# A minibinder on the sheet face of elongation factor 1-beta

A lone lysine stood among glutamates and small hydrophobic side chains at the binding site on the target, elongation factor 1-beta from Aeropyrum pernix.

Target sequence: MARVAVVVKVYPDDVSIDPKTLAERIKSKLPSGYEVLAEGEEPIAFGLKALKLVIAMNEDTEGGTEEVEQLLKNIEGVQEVEVENVSRMQ

Starting binder, 79 residues: GKESNLFILEDENGNKYIFNIKKIDEESAEIELFIKDKDGNNKFYEFDSKKELADFIIKELSKASKSVIKKVFKILEKQ

Folding the sequences together gives this model.
Amino acid sequence: MARVAVVVKVYPDDVSIDPKTLAERIKSKLPSGYEVLAEGEEPIAFGLKALKLVIAMNEDTEGGTEEVEQLLKNIEGVQEVEVENVSRMQ
Amino acid sequence: GKESNLFILEDENGNKYIFNIKKIDEESAEIELFIKDKDGNNKFYEFDSKKELADFIIKELSKASKSVIKKVFKILEKQ
Repeated sequence: MARVAVVVKVYPDDVSIDPKTLAERIKSKLPSGYEVLAEGEEPIAFGLKALKLVIAMNEDTEGGTEEVEQLLKNIEGVQEVEVENVSRMQ
Repeated sequence: GKESNLFILEDENGNKYIFNIKKIDEESAEIELFIKDKDGNNKFYEFDSKKELADFIIKELSKASKSVIKKVFKILEKQ
């Protein structure tokens, strides 16, 4: 099954929340069909860091990235989720 | 179809490299590099040009990841 990579930026709702903690929460709750391929941290402002994720999903997922966006937004400590790009994997 | 702007490479030691080319032109770029080493450590880098990425690859990866270096330069030639 062909897959795409979704690059997302996850904004924590408080400066005290470690992006590594958010990453572990996300990995534990992703349903079958989604895989975290990579993670990183990006400074935003005032000591706050965003979590960056590369998530693989099936290319033909109905609704595109909508499901994974909602799942991520519902994770404890997540304020907002931004899909930065969707790419075929090479 | 269009070329993908995300490339996934793995070296013989099990280190994984993900390049996300967000923008690229003759003089500037927006390139993100995610590295997951064989021990599970994650690193994240951003580059503002092909040259900056090339310099990083030569300086930081040359000893451990010769195959990745060759593939990265091939990718950059196409851009």

All structures and binding effects described here were inferred by computation, not observed in experiments.

That lysine, target Lys52, formed a salt bridge with binder Glu32 and lay against binder Phe34. Four binder strands and the N-terminal loop met the site. Each mutant was made from the running best, initially the starting design, and compared with it. Residues below belong to the binder unless labelled as the target's.

## The outer strands and N-terminal loop

The first mutant carried histidine in place of Phe7, valine in place of Lys16 and tyrosine in place of Phe44. Phe7 had touched target Gln90, Phe44 had covered target Gly40 and Glu42, and Lys16 had no steady partner. Predicted binding was essentially unchanged. Tyr44 added a hydrogen bond to target Lys52, but His7 disengaged and Lys22 lost its salt bridge to target Glu84, so gains and losses may have cancelled.

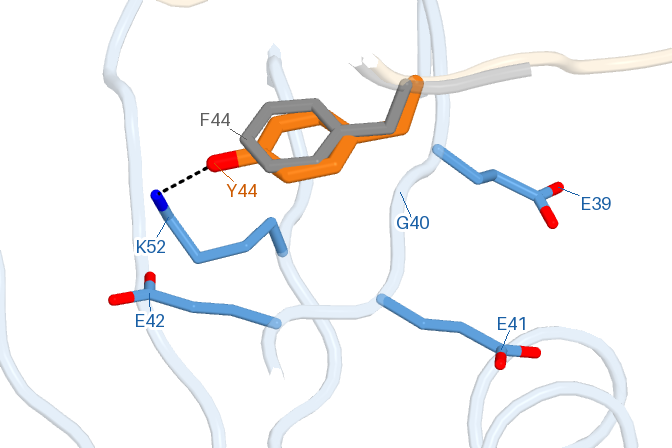
Tyrosine (orange) in place of Phe44 (gray), with target Gly40, Glu41, Glu42 and Lys52 (blue). These views use one predicted model apiece and draw its polar contacts as dashes; a bond that most other predictions lack is treated as absent in the text.

Aspartate in place of Ser4 altered a loop residue that had made a backbone hydrogen bond to target Gln90. The mutant was predicted to bind about as tightly as the running best. Asp4 instead met target Asn85 and Ser87, apparently an even trade.

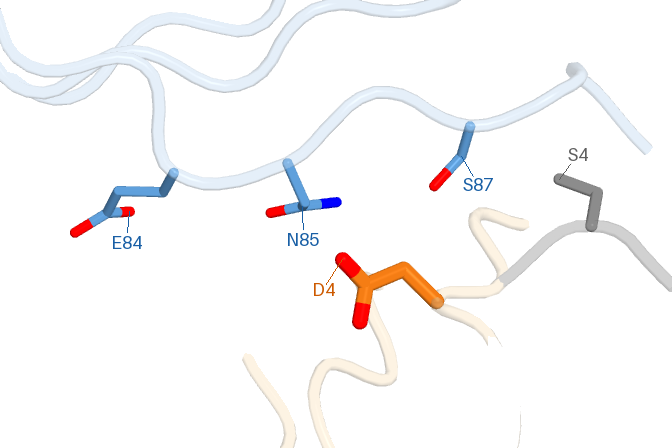
Aspartate in place of Ser4 near target Glu84, Asn85 and Ser87, with the old binder laid onto the new pose.

Asparagine in place of Leu6 came with histidine in place of Asn42. The old residues had rested on target Ala5 and Glu39, respectively. The pair was predicted to destabilize the complex severely. No reliable binding arrangement emerged; losing a hydrophobic contact was a plausible cause, but the two swaps could not be separated.

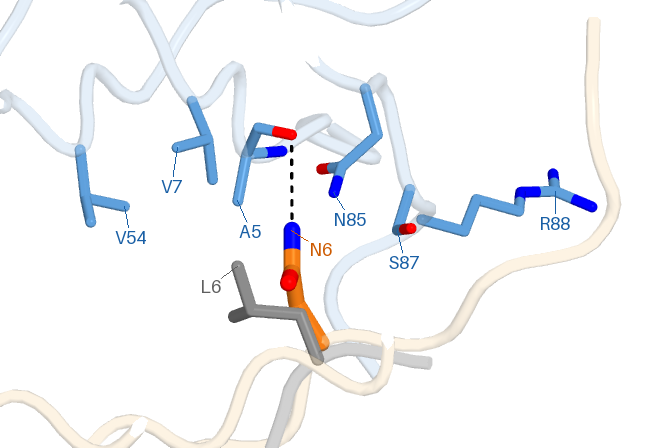
Asparagine in place of Leu6, with target Ala5, Val7, Val54 and Ser87.

The next mutant had isoleucine in place of Asn5, which had grazed target Ser87, and asparagine in place of Lys22, which had paired with target Glu84 near target Lys52. Predicted binding held level. Ile5 reached target Gln90, and Asn22 hydrogen-bonded to target Asn85. Removing the lysine removed both an attraction and a repulsion, which may have balanced.

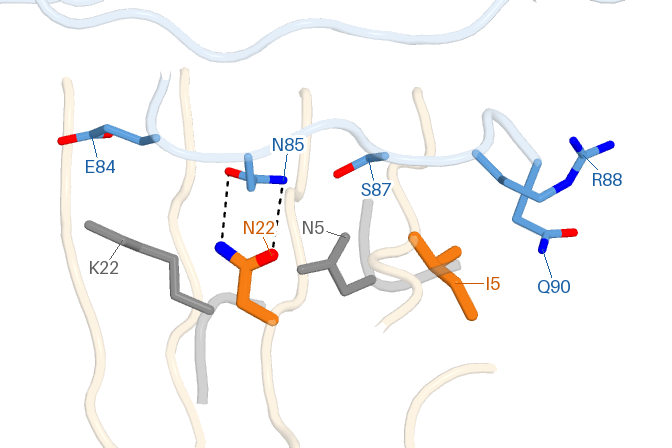
Asparagine in place of Lys22 and isoleucine in place of Asn5, with target Glu84, Asn85, Ser87 and Gln90.

Tyrosine in place of Leu6, the residue against target Ala5, was tried alone. It was predicted to diminish binding sharply. The binder could not be placed with confidence, suggesting that a large ring with a polar tip fitted poorly where leucine had sat.

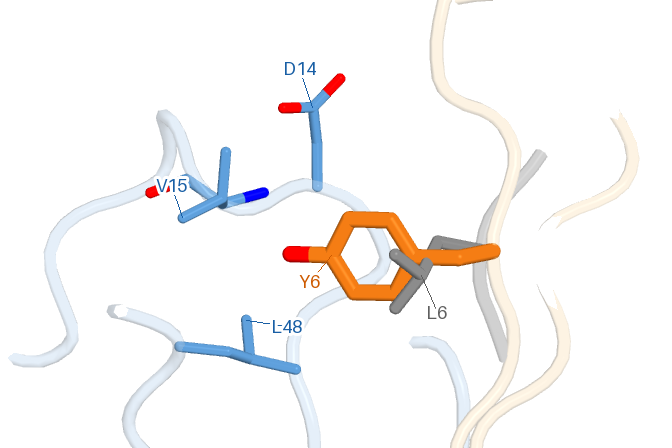
Tyrosine in place of Leu6, with target Asp14, Val15 and Leu48 and the old binder laid onto the new pose.

Threonine in place of Ser4 and serine in place of Asn42 changed the residues touching target Gln90 and Glu39, respectively. This mutant was predicted to bind more weakly. Thr4 made hydrogen bonds along target Asn85 to Arg88, whereas the shorter Ser42 scarcely reached target Glu39. That loss may have outweighed the gains in the loop.

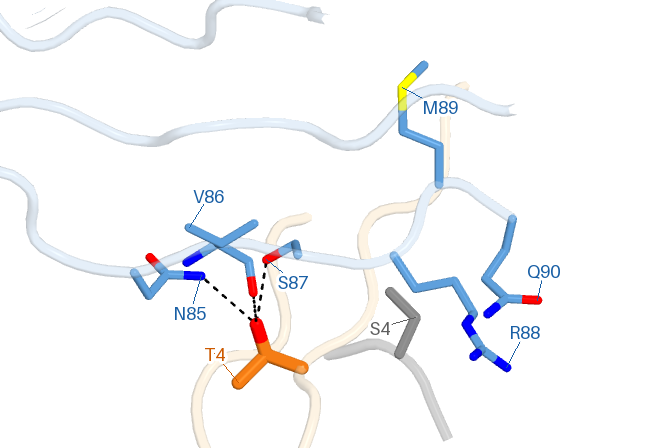
Threonine in place of Ser4, beside target Asn85 through Gln90.

## The central strands and their flanks

Isoleucine in place of Phe19, arginine in place of Lys36 and lysine in place of Glu77 were introduced together. Lys36 had sat near the like charge of target Lys27; Phe19, in the second strand, and Glu77, in a helix, had no lasting target contact. The combination was predicted to stabilize the complex greatly and became the running best. Arg36 remained near target Lys27 and the other two stayed off the interface, so their contacts did not explain the gain.

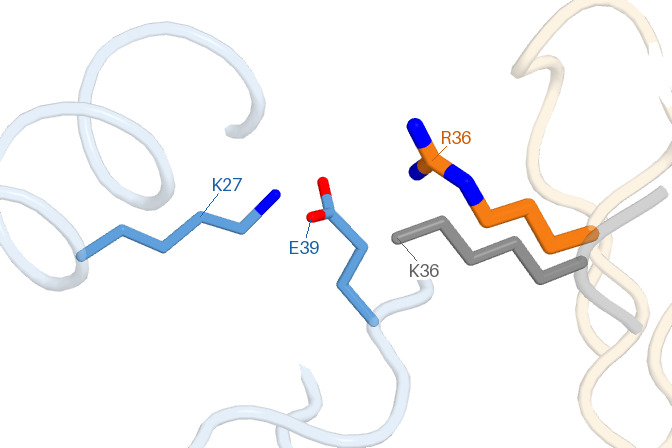
Arginine in place of Lys36, with target Lys27 and Glu39.

Glutamate in place of Ser4 accompanied tyrosine in place of Glu32. In the running best, Ser4 had lain along target Ser87 and Arg88, while Glu32 had paired with target Lys52. Predicted stability hardly moved. Glu4 kept the backbone bond to target Arg88, and Tyr32 hydrogen-bonded to target Lys52 and Glu84, perhaps compensating for the salt bridges lost at binder positions 22 and 32.

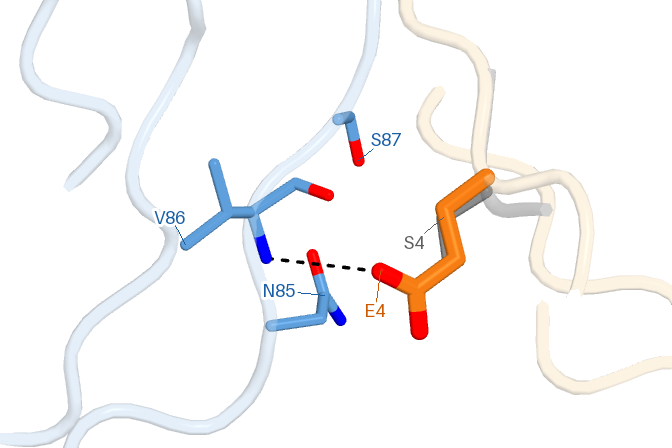
Glutamate in place of Ser4, with target Asn85, Val86 and Ser87.

Another mutant combined aspartate in place of Glu3, serine in place of Leu6 and histidine in place of Asn42. Glu3 had paired with target Arg88, Leu6 had contacted target Ala5 and Val54, and Asn42 had touched target Glu39. It was predicted to bind far more weakly. Ser6 and His42 found hydrogen bonds, but the Glu3 salt bridge and the leucine's hydrophobic contacts disappeared. The new polar contacts were probably poor substitutes, although no swap was isolated.

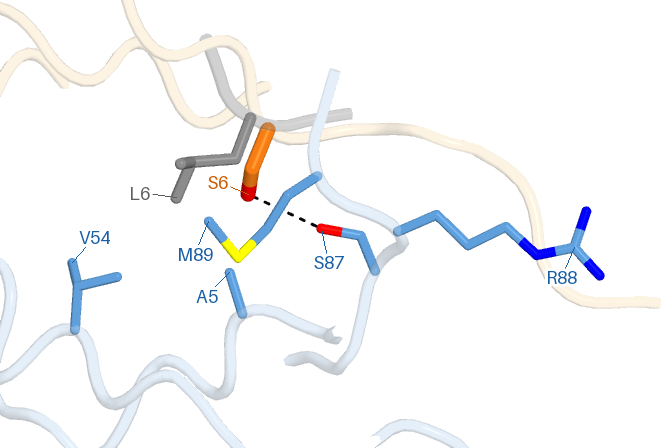
Serine in place of Leu6, with target Ala5, Val54, Ser87 and Arg88.

Leucine in place of Phe7, tryptophan in place of Ile18 and histidine in place of Asn42 followed. Ile18 had rested on target Leu37 and Ala38, Phe7 on target Gln90, and Asn42 on target Glu39. The swaps were predicted to diminish binding greatly. Trp18 reached across to target Val7, Lys52 and Val54, and the binder shifted, parting Leu6 from target Ala5 and breaking the bond from Asn20 to target Asn85. The bulky indole may have forced this move, though the other swaps could have contributed.

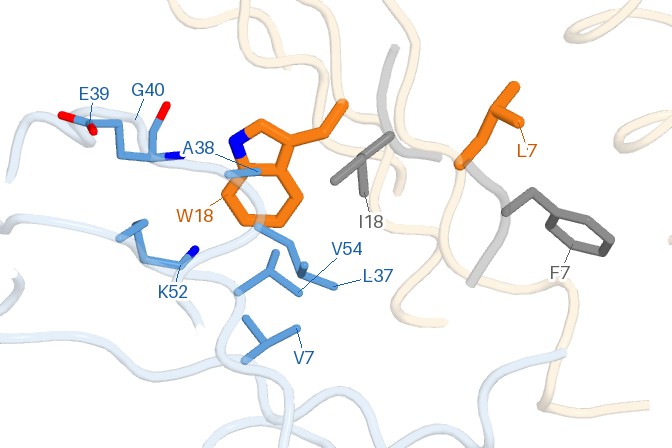
Tryptophan in place of Ile18 and leucine in place of Phe7, with target Val7, Leu37, Ala38, Glu39, Lys52 and Val54.

## The N-terminal loop and the charged patch

Threonine in place of Ser4 returned, now with aspartate in place of Asn5. Ser4 had adjoined target Ser87 and Arg88, and Asn5 had hydrogen-bonded to target Gln90. The complex was predicted to be about equally stable. Thr4 added hydrogen bonds and Asp5 formed a salt bridge with target Arg88, but such contacts may gain little where water competes for them.

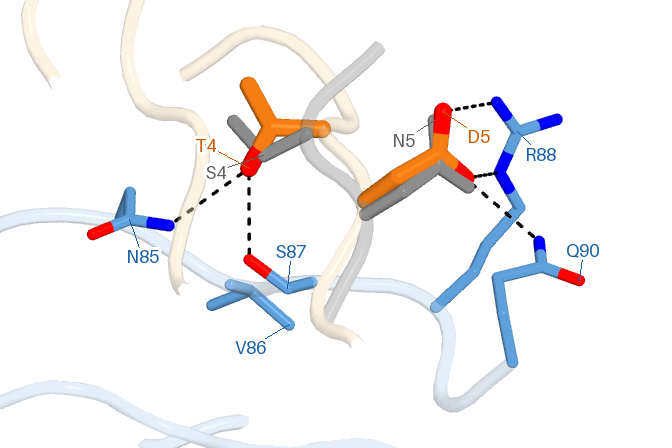
Threonine in place of Ser4 and aspartate in place of Asn5, with target Asn85, Ser87, Arg88 and Gln90.

Proline in place of Lys2 changed a residue with no persistent target partner. The swap was predicted to boost binding and was carried forward. Pro2 also stayed clear of the target, but neighbouring Glu3 settled against target Arg88. Proline may have stiffened the loop, or removing a positive charge may have eased its approach to the arginine.

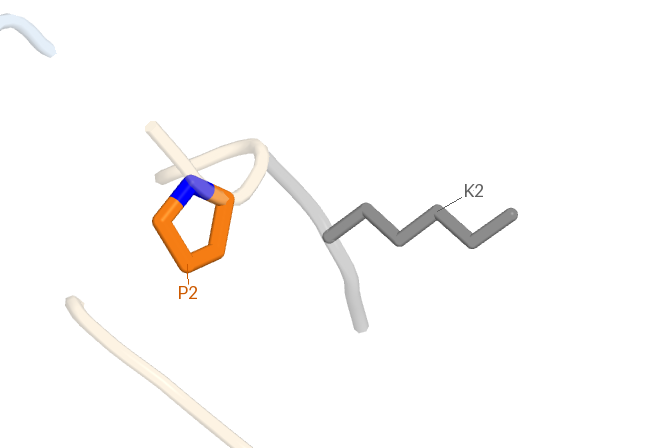
Proline in place of Lys2, with no target residue near enough to be drawn.

Lysine in place of Asn5, aspartate in place of Glu32 and lysine in place of Ser65 came next. Asn5 had bonded to target Gln90 and Glu32 to target Lys52, while Ser65 had been unengaged. Binding was predicted to stay much the same. Lys5 still touched target Gln90, Lys65 remained free, and Asp32 preserved the salt bridge, suggesting that a shorter acid sufficed.

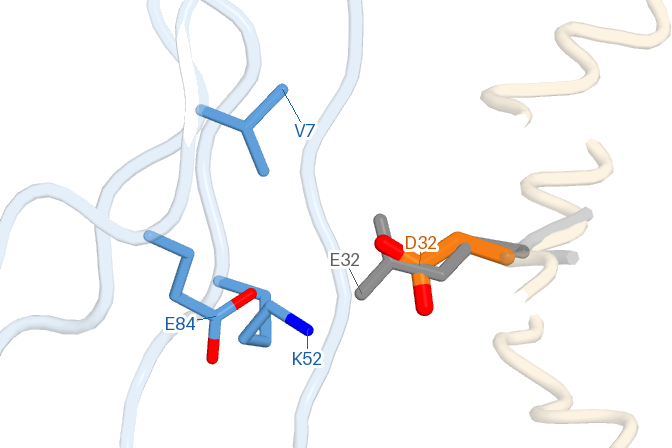
Aspartate in place of Glu32, with target Val7, Lys52 and Glu84.

## The second and fourth strands

Valine in place of Asn42 was a single swap at the contact with target Glu39. It was predicted to destabilize the complex markedly. Val42 met target Ala38 instead, the binder moved, and Glu3 lost its salt bridge to target Arg88. Alongside the serine and histidine mutants, this suggested that both the size and the polar amide of asparagine suited this strand of the target.

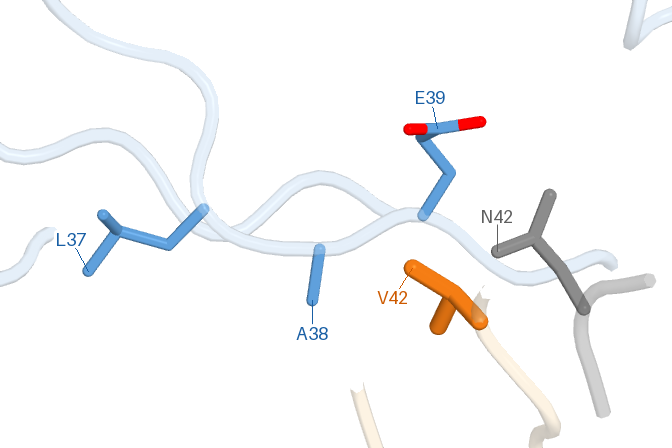
Valine in place of Asn42, with target Leu37, Ala38 and Glu39.

Leucine in place of Asn20 replaced an amide that had hydrogen-bonded to target Asn85 and Ser87. The mutant was predicted to bind much more weakly. Leu20 touched target Val7 and Asn85 but could form neither bond, and the N-terminal loop rearranged its contacts. Covering polar groups without satisfying them was the likely cost.

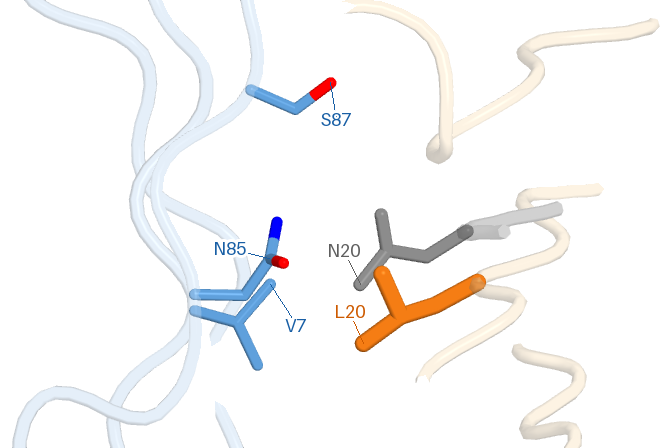
Leucine in place of Asn20, with target Val7, Asn85 and Ser87.

Leucine in place of Lys16 was paired with methionine in place of Glu46. Lys16 had lacked a steady contact, and Glu46 had sat near the like charge of target Glu42. The pair was predicted to boost binding slightly and entered the running best. In a shifted pose, Leu16 lay on target Leu37 and Met46 on target Glu42, while Glu3 left target Arg88. Added hydrophobic contact, relieved repulsion or both could have accounted for the small gain.

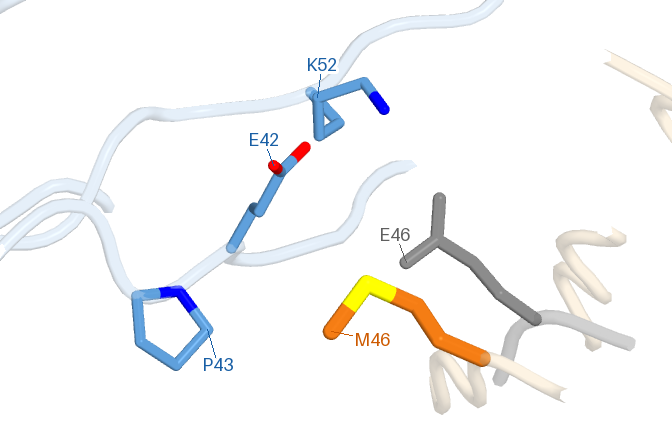
Methionine in place of Glu46, with target Glu42, Pro43 and Lys52.

Histidine in place of both Ser4 and Glu32 was combined with arginine in place of Phe44. Ser4 had bonded to target Ser87, Glu32 had paired with target Lys52, and Phe44 had covered target Gly40 to Glu42. These swaps were predicted to destabilize the complex severely. No dependable pose was available to explain why, although losing the flat ring over the target's glycine was one possibility.

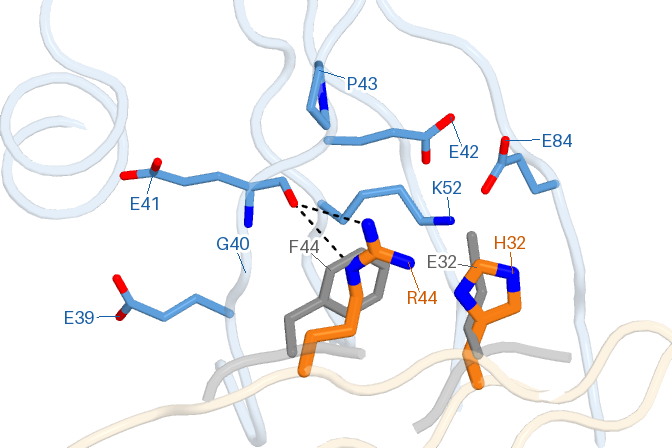
Arginine in place of Phe44 and histidine in place of Glu32, with target Gly40, Glu41, Glu42, Lys52 and Glu84.

Lysine in place of Leu16, glutamine in place of Lys22 and serine in place of Asn42 altered the partners of target Leu37, Glu84 and Glu39, respectively. The mutant was predicted to bind far more weakly. Lys16 lost the hydrophobic contact, Gln22 touched target Asn85 but made no salt bridge, and Ser42 lacked the hydrogen bond to the backbone of target Glu39. Earlier mutants made position 42 a likely contributor, but the losses may have added up.

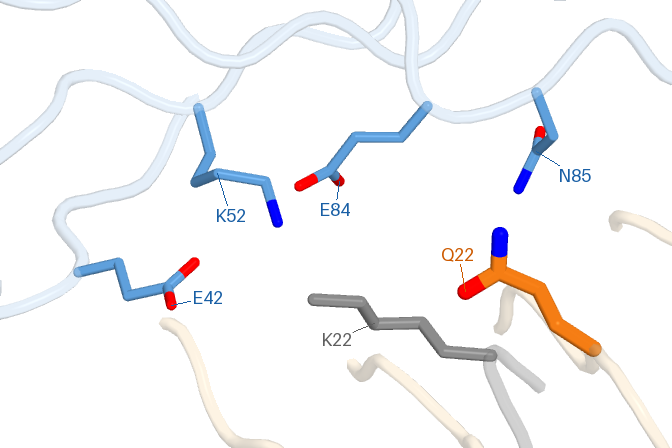
Glutamine in place of Lys22, with target Glu42, Lys52, Glu84 and Asn85.

## The whole interface

The best design overall carried Pro2, Leu16, Ile19, Arg36, Met46 and Lys77. It was predicted to bind far more tightly than the starting design, with a confidently modelled interface.

Final binder: GPESNLFILEDENGNLYIINIKKIDEESAEIELFIRDKDGNNKFYMFDSKKELADFIIKELSKASKSVIKKVFKILKKQ

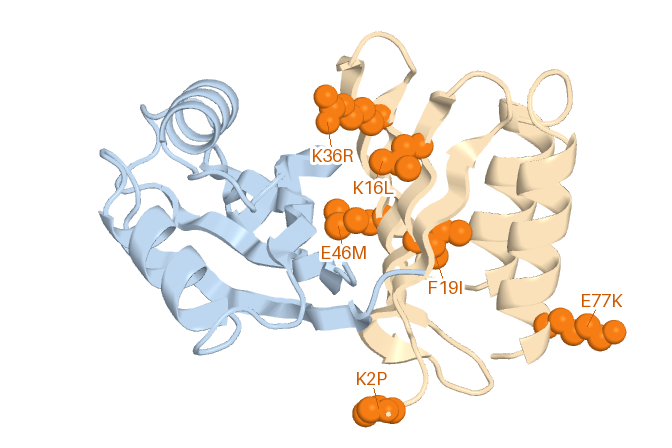
The final complex, with the target pale blue, the binder pale orange and side chains that differ from the start as orange spheres.

The predictions favored a hydrophobic centre bordered by well-placed amides. Single swaps gave the clearest support to leucine at position 6, against target Ala5 and Val7, and to asparagines at positions 20 and 42, bonded to target Asn85 and the backbone of target Glu39. Combined swaps suggested a moderately sized aliphatic residue at 18, an aromatic ring at 44 and, more tentatively, nonpolar residues at 16 and 46. Ile8, on target Met89, and Phe34, over target Lys52 and Val54, were never varied. The predictions also favored Pro2 and the group of Ile19, Arg36 and Lys77, with Arg36 ultimately bonding to the backbone of target Val36 and Leu37.

Positions 4, 5, 22 and 32 tolerated some alternatives, but extra polar contacts there brought no clear predicted gain. The predictions disfavored small polar or bulky aromatic residues at 6, leucine at 20, every replacement tried at 42, and the combinations containing tryptophan at 18 or arginine at 44.